Substitutions in a minibinder against the tail terminator protein

Target, the tail terminator: MAGVDITEDLRIYPILAELNACLCAALGDGSPCFCGILVGPDTPVEYVGECEDGDGEASCGAAYVSLTGAYQTERFPEPLQYPTCNAVMAYNISVGVLRCTPIGEEDGGPISPEELERITLRALSDMKAIRQAIQCCFMRSFRNVKVVMGVFTPIPSEGGVVGGEWPIIVREDIEV

Starting binder: GRRRRKRSPEFKKELREIRRLLREANEAYAALLQTGNPSDEEKREALRRIYEAQAADHELIESWKRS

Predicted complex (target, then binder):
């Protein structure tokens, strides 16, 4: 058992978990059935689903905080060219929400303009929740971390799933 | 038409239970963070609870992908 127990780690895992907790809380009753931590750059469509006997469409989807990369830095967010054992870590993280949507009309035609508008408004509401989770919850609870906000990226419809994600870079706490 | 592989009733029931446990673990951690200054040990215990639920979710999803 010569390994690192990540649940004992007080650096990367607490960052991901606190950010995810903030995301789940910001979504509140509108949170998808899955709201959790992932690793990797792929859109996690396999985690999309609904909880039976839930609130129907509101629960169908997936909310996530995904670690997509890590690097060492001395002048955050610049990468460190000569890595050392004591260098501060920076983490590339995507914060996202996926929602279930109709694939099309019963005759195979495109979804109605009214349905498209509803999907769009939900995506904007989710974007707002993601921003609040990062800036109004996570950043306020982590006074020694730094965050660089990337560009919110809509995720186009893919097999009845749409959404968006906000890439960020988080510098781990500097030792007190 | 729809060609997606359907999830069995047994899979859906198992997934619902795991997702409930994950939701409860996330809520417990959020509450812990909001109630003052939790100890490192309190944080570690709450994080372990989240990790275990997520590991179960991941294992179930991977099992479904292979079946």
């Amino acid at each position: 058992m010569a390994g690192v127990d990540i649940t004992e780690d007080l650096r990367i895992y607490p960052i991901l978990a606190e950010l995810n907790a903030c995301l789940c809380a910001a979504l509140g009753d509108g949170s998808p059935c899955f709201c959790g931590i992932l690793v990797g750059p792929d859109t996690p469509v396999e985690y999309v689903g609904e909880c039976e006997d839930g609130d129907g469409e509101a629960s169908c989807g997936a909310a996530y905080v995904s670690l997509t990369g890590a690097y060492q830095t001395e002048r955050f967010p610049e990468p460190l060219q000569y890595p050392t054992c004591n260098a501060v870590m920076a983490y590339n993280i995507s914060v996202g929400v996926l929602r279930c949507t109709p694939i099309g009309e019963e005759d195979g035609g495109p979804i109605s303009p009214e349905e498209l508008e509803r999907i769009t408004l939900r995506a904007l509401s989710d974007m707002k929740a993601i921003r609040q989770a990062i800036q109004c919850c996570f950043m306020r609870s982590f006074r020694n971390v730094k965050v660089v906000m990337g560009v919110f990226t809509p995720i186009p419809s893919e097999g009845g799933v749409v959404g968006g994600e906000w890439p960020i870079i988080v510098r781990e706490d500097i030792e007190v | 038409g729809r060609r997606r592989r359907k999830r069995s009733p047994e899979f859906k029931k198992e997934l619902r239970e795991i997702r409930r446990l994950l939701r409860e673990a996330n809520e417990a951690y959020a509450a812990l963070l909001q109630t003052g200054n939790p100890s490192d040990e309190e944080k570690r215990e709450a994080l372990r609870r989240i990790y275990e639920a997520q590991a179960a979710d991941h294992e179930l999803i991977e099992s479904w992908k292979r079946s």

Every structure and effect on binding described here comes from computation rather than experiment.

The first variant is A30->W/Q54->K. Binder A30, in helix 1, grazes target A21, while binder Q54, in helix 2, lies against target G36 and I37 and hydrogen-bonds to the I37 backbone. This binder is predicted to fall far short of the starting design, and it cannot be placed reliably on the target. Tryptophan may be too bulky, or lysine a poor replacement for the amide, but the pair cannot separate these explanations.

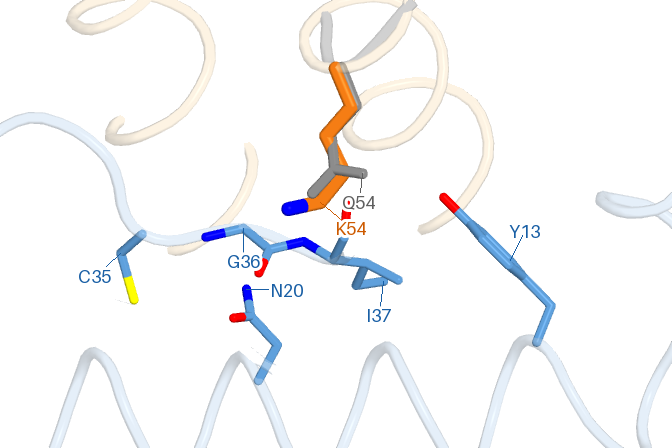
Q54->K laid onto the earlier pose near target G36 and I37, with the old side chain gray, the new one orange and target residues blue. Each close-up shows one of several predicted models, with close polar atoms joined by dashes; the text counts only contacts that most of the models share.

The next variant, A30->V, changes only the alanine beside target A21. The predicted verdict is strongly destabilizing for binding, with no dependable bound structure. Valine branches right next to the backbone, which may suit the helix poorly or crowd the target at close range.

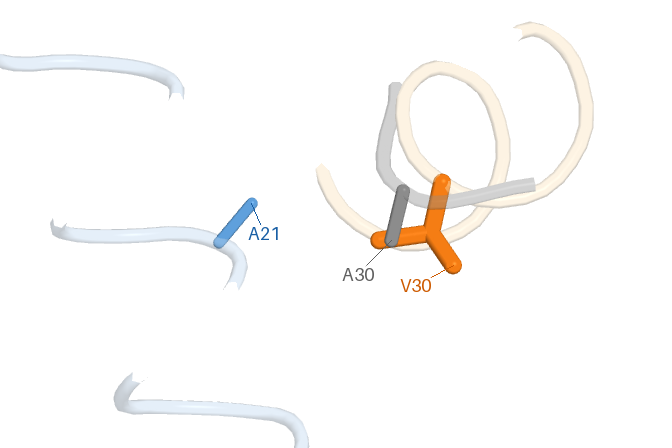
A30->V laid onto the earlier pose, beside target A21.

In R23->G/D57->Q, the helix 1 arginine brushes target C51, and the helix 2 aspartate rests on target F34. The prediction is a large regression from the starting design, and no clear binding arrangement emerges. Glycine may loosen helix 1, although the change beside target F34 could matter as much.

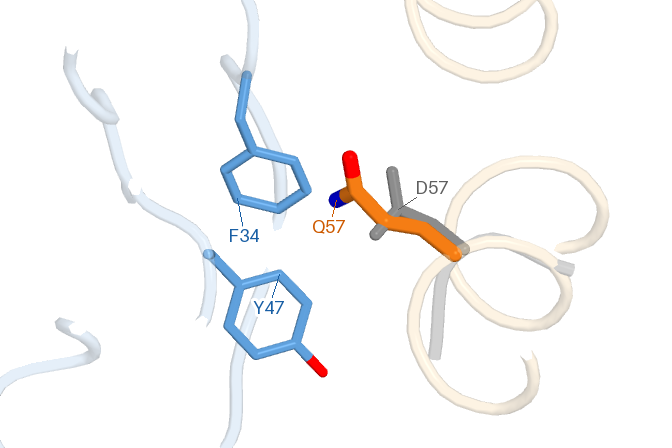
D57->Q laid onto the earlier pose, with target F34 and Y47.

L33->K replaces a helix 1 leucine that leans on target E18. In the model, this substitution seems unfavorable to binding. The lysine only skims target E18 and S141, and in helix 2, R44 loses its salt bridge to target E8 and Y51 its packing against target Y13. A nearby opposite charge does not guarantee a salt bridge, and leucine probably fits better against the glutamate's carbon chain.

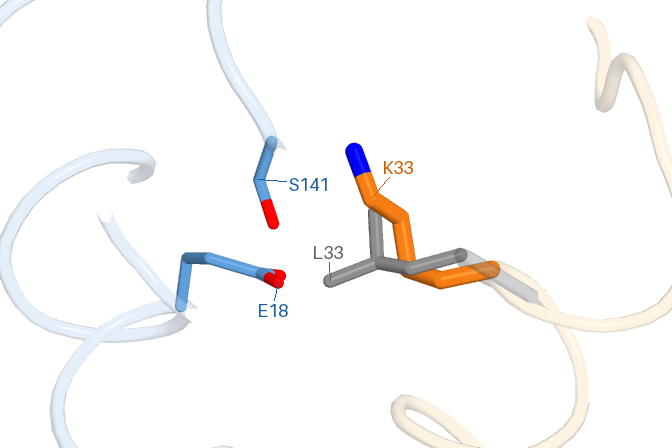
L33->K with target E18 and S141.

R4->K/L22->V/L47->R/R48->W spans the binder. R4, in the N-terminal loop, lightly touches target G159, and L22, in helix 1, meets target F34. In helix 2, L47 sits on target Y13 and P14, and R48 forms a salt bridge with target E8. This binder is expected to underperform the starting design by a wide margin, and its placement is uncertain. Putting a charge on a hydrophobic patch while removing a salt bridge is a plausible cause, though no substitution is isolated.

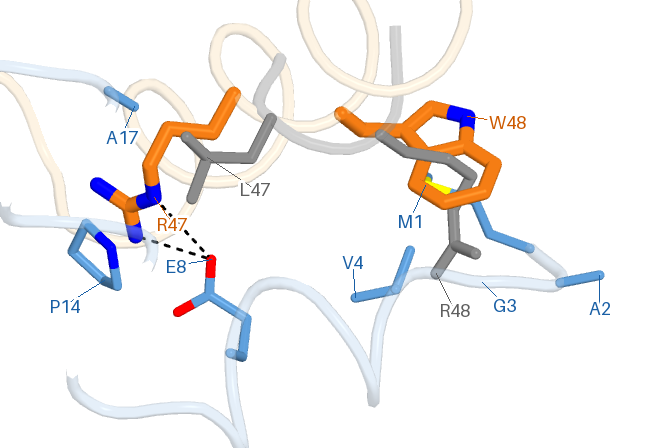
L47->R/R48->W with target residues including E8, P14 and A17.

R3->W/R23->K changes a loop arginine with no lasting target contact and the helix 1 arginine near target C51. The computed verdict is stabilizing for binding, and both substitutions are carried forward. W3 nestles against target V45, V48, C60, C100 and V161 and hydrogen-bonds to the backbone of target G159. K23 makes no consistent contact, and binder N26 stops packing against target C24. The indole covering a nonpolar patch is the likelier source of the gain, although it is not tested alone.

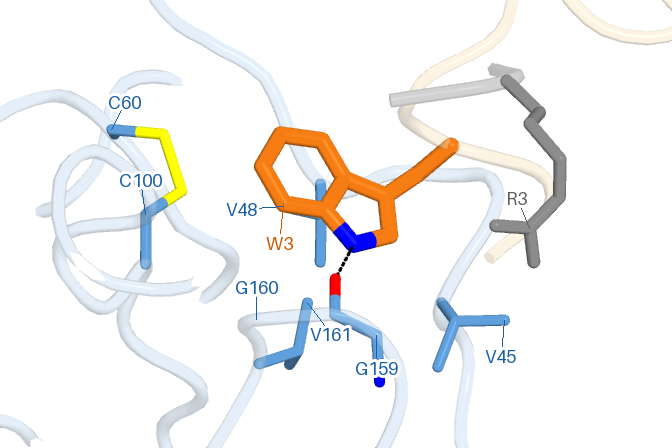
R3->W, with the old binder laid onto the new pose, among target V45, V48, C60, C100, G159 and V161.

Q54->N shortens the helix 2 amide that contacts target G36 and I37. The prediction is an improvement on the best design so far, so N54 is kept. It retains the packing and backbone hydrogen bond with target I37. Elsewhere, binder K65 gains a salt bridge to target E46, and binder D40 leaves target L10. Making the same bond with a shorter, less flexible side chain may let the helix settle more favorably.

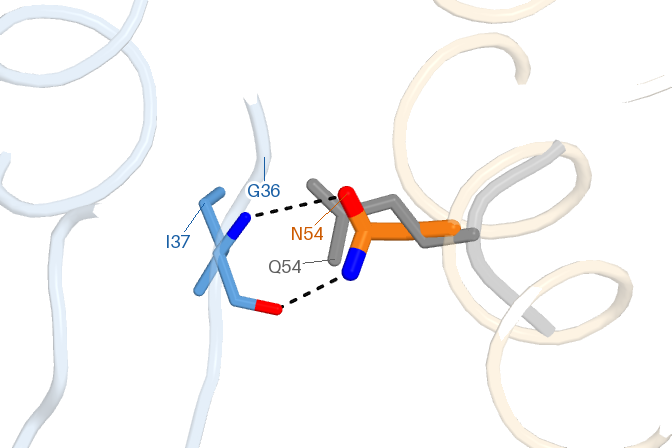
Q54->N with target G36 and I37.

W3->L/R19->W alters the loop tryptophan, now against target V45, V48, G159 and V161, and a helix 1 arginine that lies across target C33 and F34 and hydrogen-bonds to the backbone of target Y47. Placed in the best design so far, the pair appears unfavorable to predicted binding. L3 holds no stable contact. W19 touches target C33, F34, Y47 and G49 but lacks the hydrogen bond. New bonds from binder R16 to target E50 apparently cannot make up for these losses.

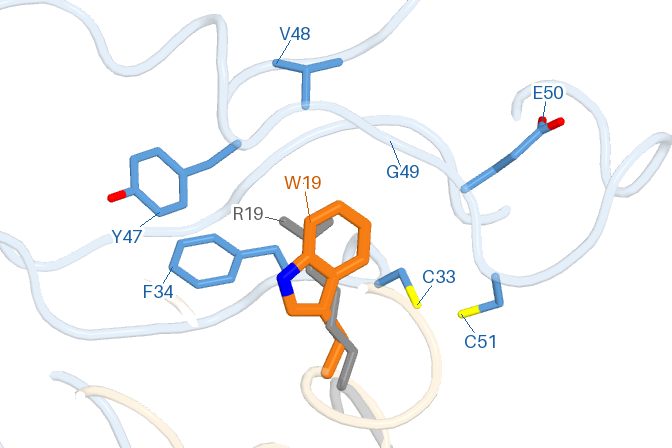
R19->W with target C33, F34, Y47 and G49.

In L22->K/N26->M/R44->Y/I50->N, helix 1 residues L22 and N26 start out touching target F34 and hydrogen-bonding to the target C35 backbone, respectively. In helix 2, R44 pairs with target E8, and I50 grazes target Y13, A17 and I37. The variant is predicted to bind far more weakly than the best design so far and yields no trustworthy complex. Making two hydrophobic positions polar may disturb both the interface and the packing between helices, but individual effects are unresolved.

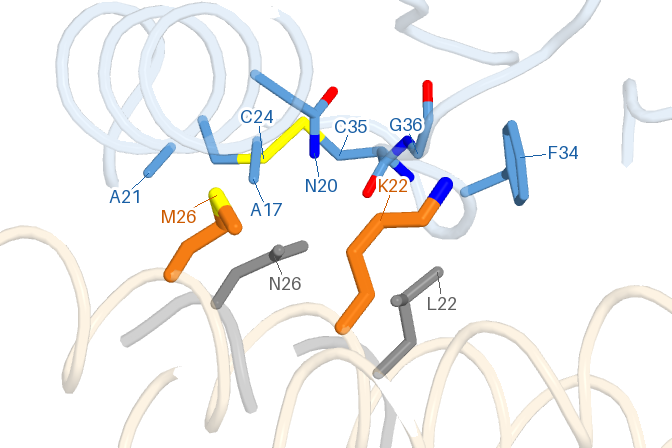
L22->K/N26->M laid onto the earlier pose, near target N20, A21, F34 and C35.

R4->Q/N26->S/E27->A/A30->L involves two hydrogen bonds to the target backbone, from R4 to G159 and from N26 to C35. In helix 1, E27 has no regular partner, and A30 just reaches target A21. The modelled effect is stabilizing for binding, and all four substitutions are kept. L30 fits against target A21, C22 and C137, and S26 against target A21, while Q4 and A27 make no lasting contact. Binder K23 gains a hydrogen bond to the target P32 backbone, and binder L22 loses target F34. Leucine branches farther out than valine and is smaller than tryptophan, which may let it reach this nonpolar patch. The smaller residue at position 26 may also make room, so leucine cannot take sole credit.

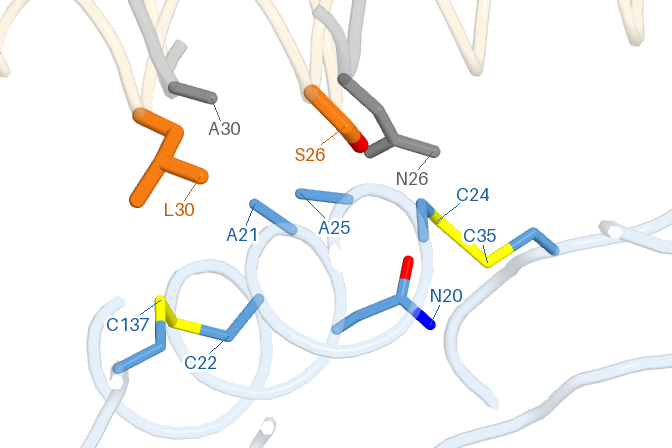
N26->S/A30->L with target A21, C22, C35 and C137.

Next comes R7->H/R16->E/R19->W/D57->E. Loop residue R7 hydrogen-bonds to the target E46 backbone, and R16, in helix 1, touches target C51 and forms a salt bridge with target E52. R19 contacts target C33, F34 and Y47, and D57 meets target F34. Predicted binding drops steeply from the best design so far. H7 loses its contact, and E16 bonds to the backbone of target E52 but brings two negative charges together. W19 again packs without the hydrogen bond, E57 touches target F34 and Y47, and binder I61 leaves target E46. Stripping arginines from beside an acidic stretch probably contributes.

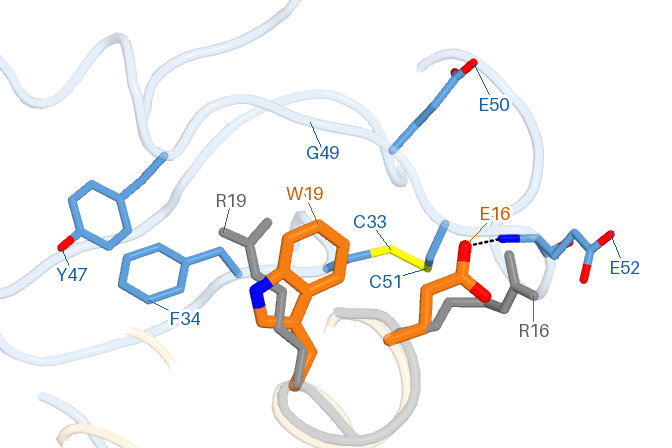
R16->E/R19->W with target C33, F34, C51 and E52.

R19->K/Y29->D/L30->R/Y51->F changes the same arginine over target C33 and F34, along with three other interface residues. In helix 1, Y29 covers target A17 and E18, and L30 covers target A21, C22 and C137. In helix 2, Y51 contacts target I6 and Y13, with a backbone hydrogen bond to the latter. In the model, the combination seems highly unfavorable to binding, and no convincing pose is found. Two new charges on largely nonpolar contacts are the likeliest, though unproven, cause.

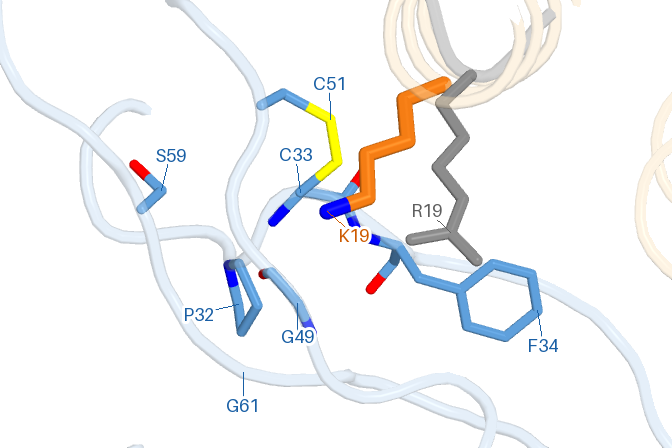
R19->K laid onto the earlier pose, near target P32, C33 and F34.

R2->D/T35->S/A53->P/A55->L changes two loop and two helix 2 positions, none in steady contact with the target. This binder is predicted to roughly match the best design so far and is not adopted. The new residues also stay off the target. Proline usually disrupts helices, so its apparent tolerance here deserves caution.

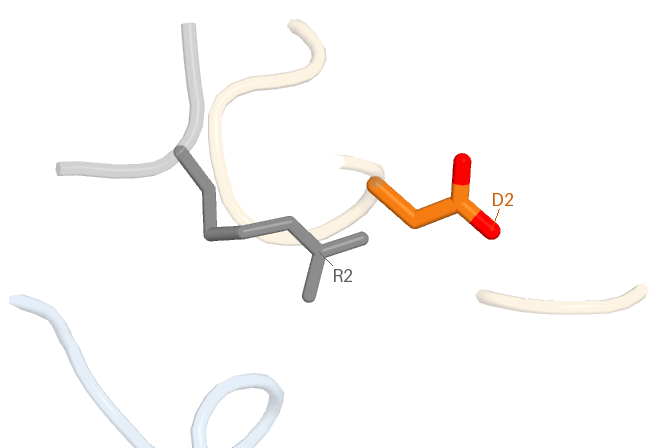
R2->D, with the old binder laid onto the new pose and no target residue near enough to draw.

R19->I/L30->W replaces the arginine bonded to the target Y47 backbone and the leucine on target A21, C22 and C137. The computed verdict is severely destabilizing for binding, with no reliable placement. Isoleucine's side chain cannot donate a hydrogen bond, and tryptophan may overfill the patch. Either could be responsible.

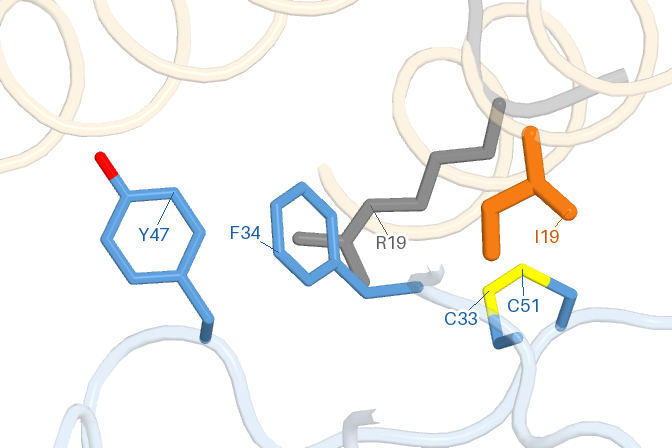
R19->I laid onto the earlier pose, with target C33, F34, Y47 and C51.

R2->Q removes a charge from a loop position with no persistent target contact. The prediction is essentially no change from the best design so far, which keeps R2. Glutamine finds no partner either, consistent with this position lying outside the interface.

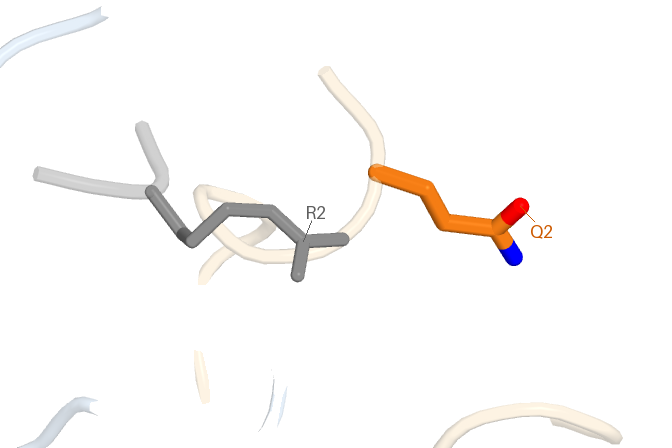
R2->Q, with the old binder laid onto the new pose and no target residue within drawing range.

R7->Y/N54->L exchanges two residues that hydrogen-bond to the target backbone, at E46 and I37 respectively. The pair appears very unfavorable to predicted binding, and the bound arrangement is uncertain. Leucine resembles asparagine in shape but lacks its polar amide, and tyrosine may not reproduce arginine's reach, so losing either bond could explain the result.

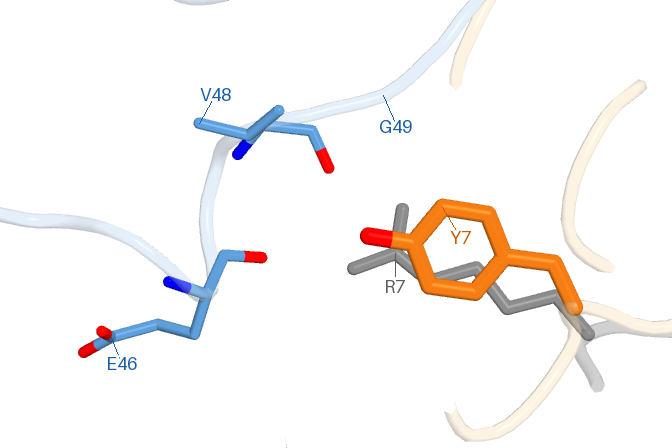
R7->Y laid onto the earlier pose, near target E46, V48 and G49.

The best design overall carries R3->W/R4->Q/R23->K/N26->S/E27->A/A30->L/Q54->N. It is predicted to bind far better than the starting design, and its interface is modelled with confidence.

Final binder: GRWQRKRSPEFKKELREIRRLLKEASAAYLALLQTGNPSDEEKREALRRIYEANAADHELIESWKRS

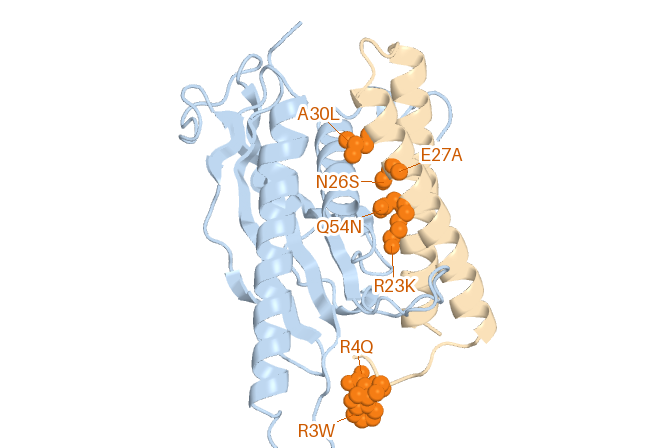
The whole final complex, with the target pale blue, the binder pale orange and side chains that differ from the start as orange spheres.

Against this target, the predictions favor two helices that combine nonpolar packing with hydrogen bonds to the target backbone. On helix 1, they favor leucine at position 30 against target A21, C22 and C137, accompanied by a small S26, with Y29 and L33 over target E18. On helix 2, L47 and Y51 cover the area around target Y13, while D57 meets target F34, and H58 and I61 meet target Y47. At position 54, asparagine is preferred to glutamine for bonding to target I37.

The predictions also favor keeping positive side chains along the target's acidic stretch from E46 to E52. Binder R7 and R19 bond to its backbone, and R16 and K65 form salt bridges, as R48 does elsewhere with target D5. Tryptophan at binder position 3 accompanies a predicted gain, although it is not among the final model's steady contacts. Binder position 2 appears free to vary.

The clearest things to avoid in the binder are valine at position 30 and lysine at 33, each tested alone in the starting design. Evidence from combined substitutions is less certain, but it argues against tryptophan at 30, charges on the nonpolar contacts, an acidic residue facing target E52, and side chains that give up the hydrogen bonds made by positions 7, 19 and 54.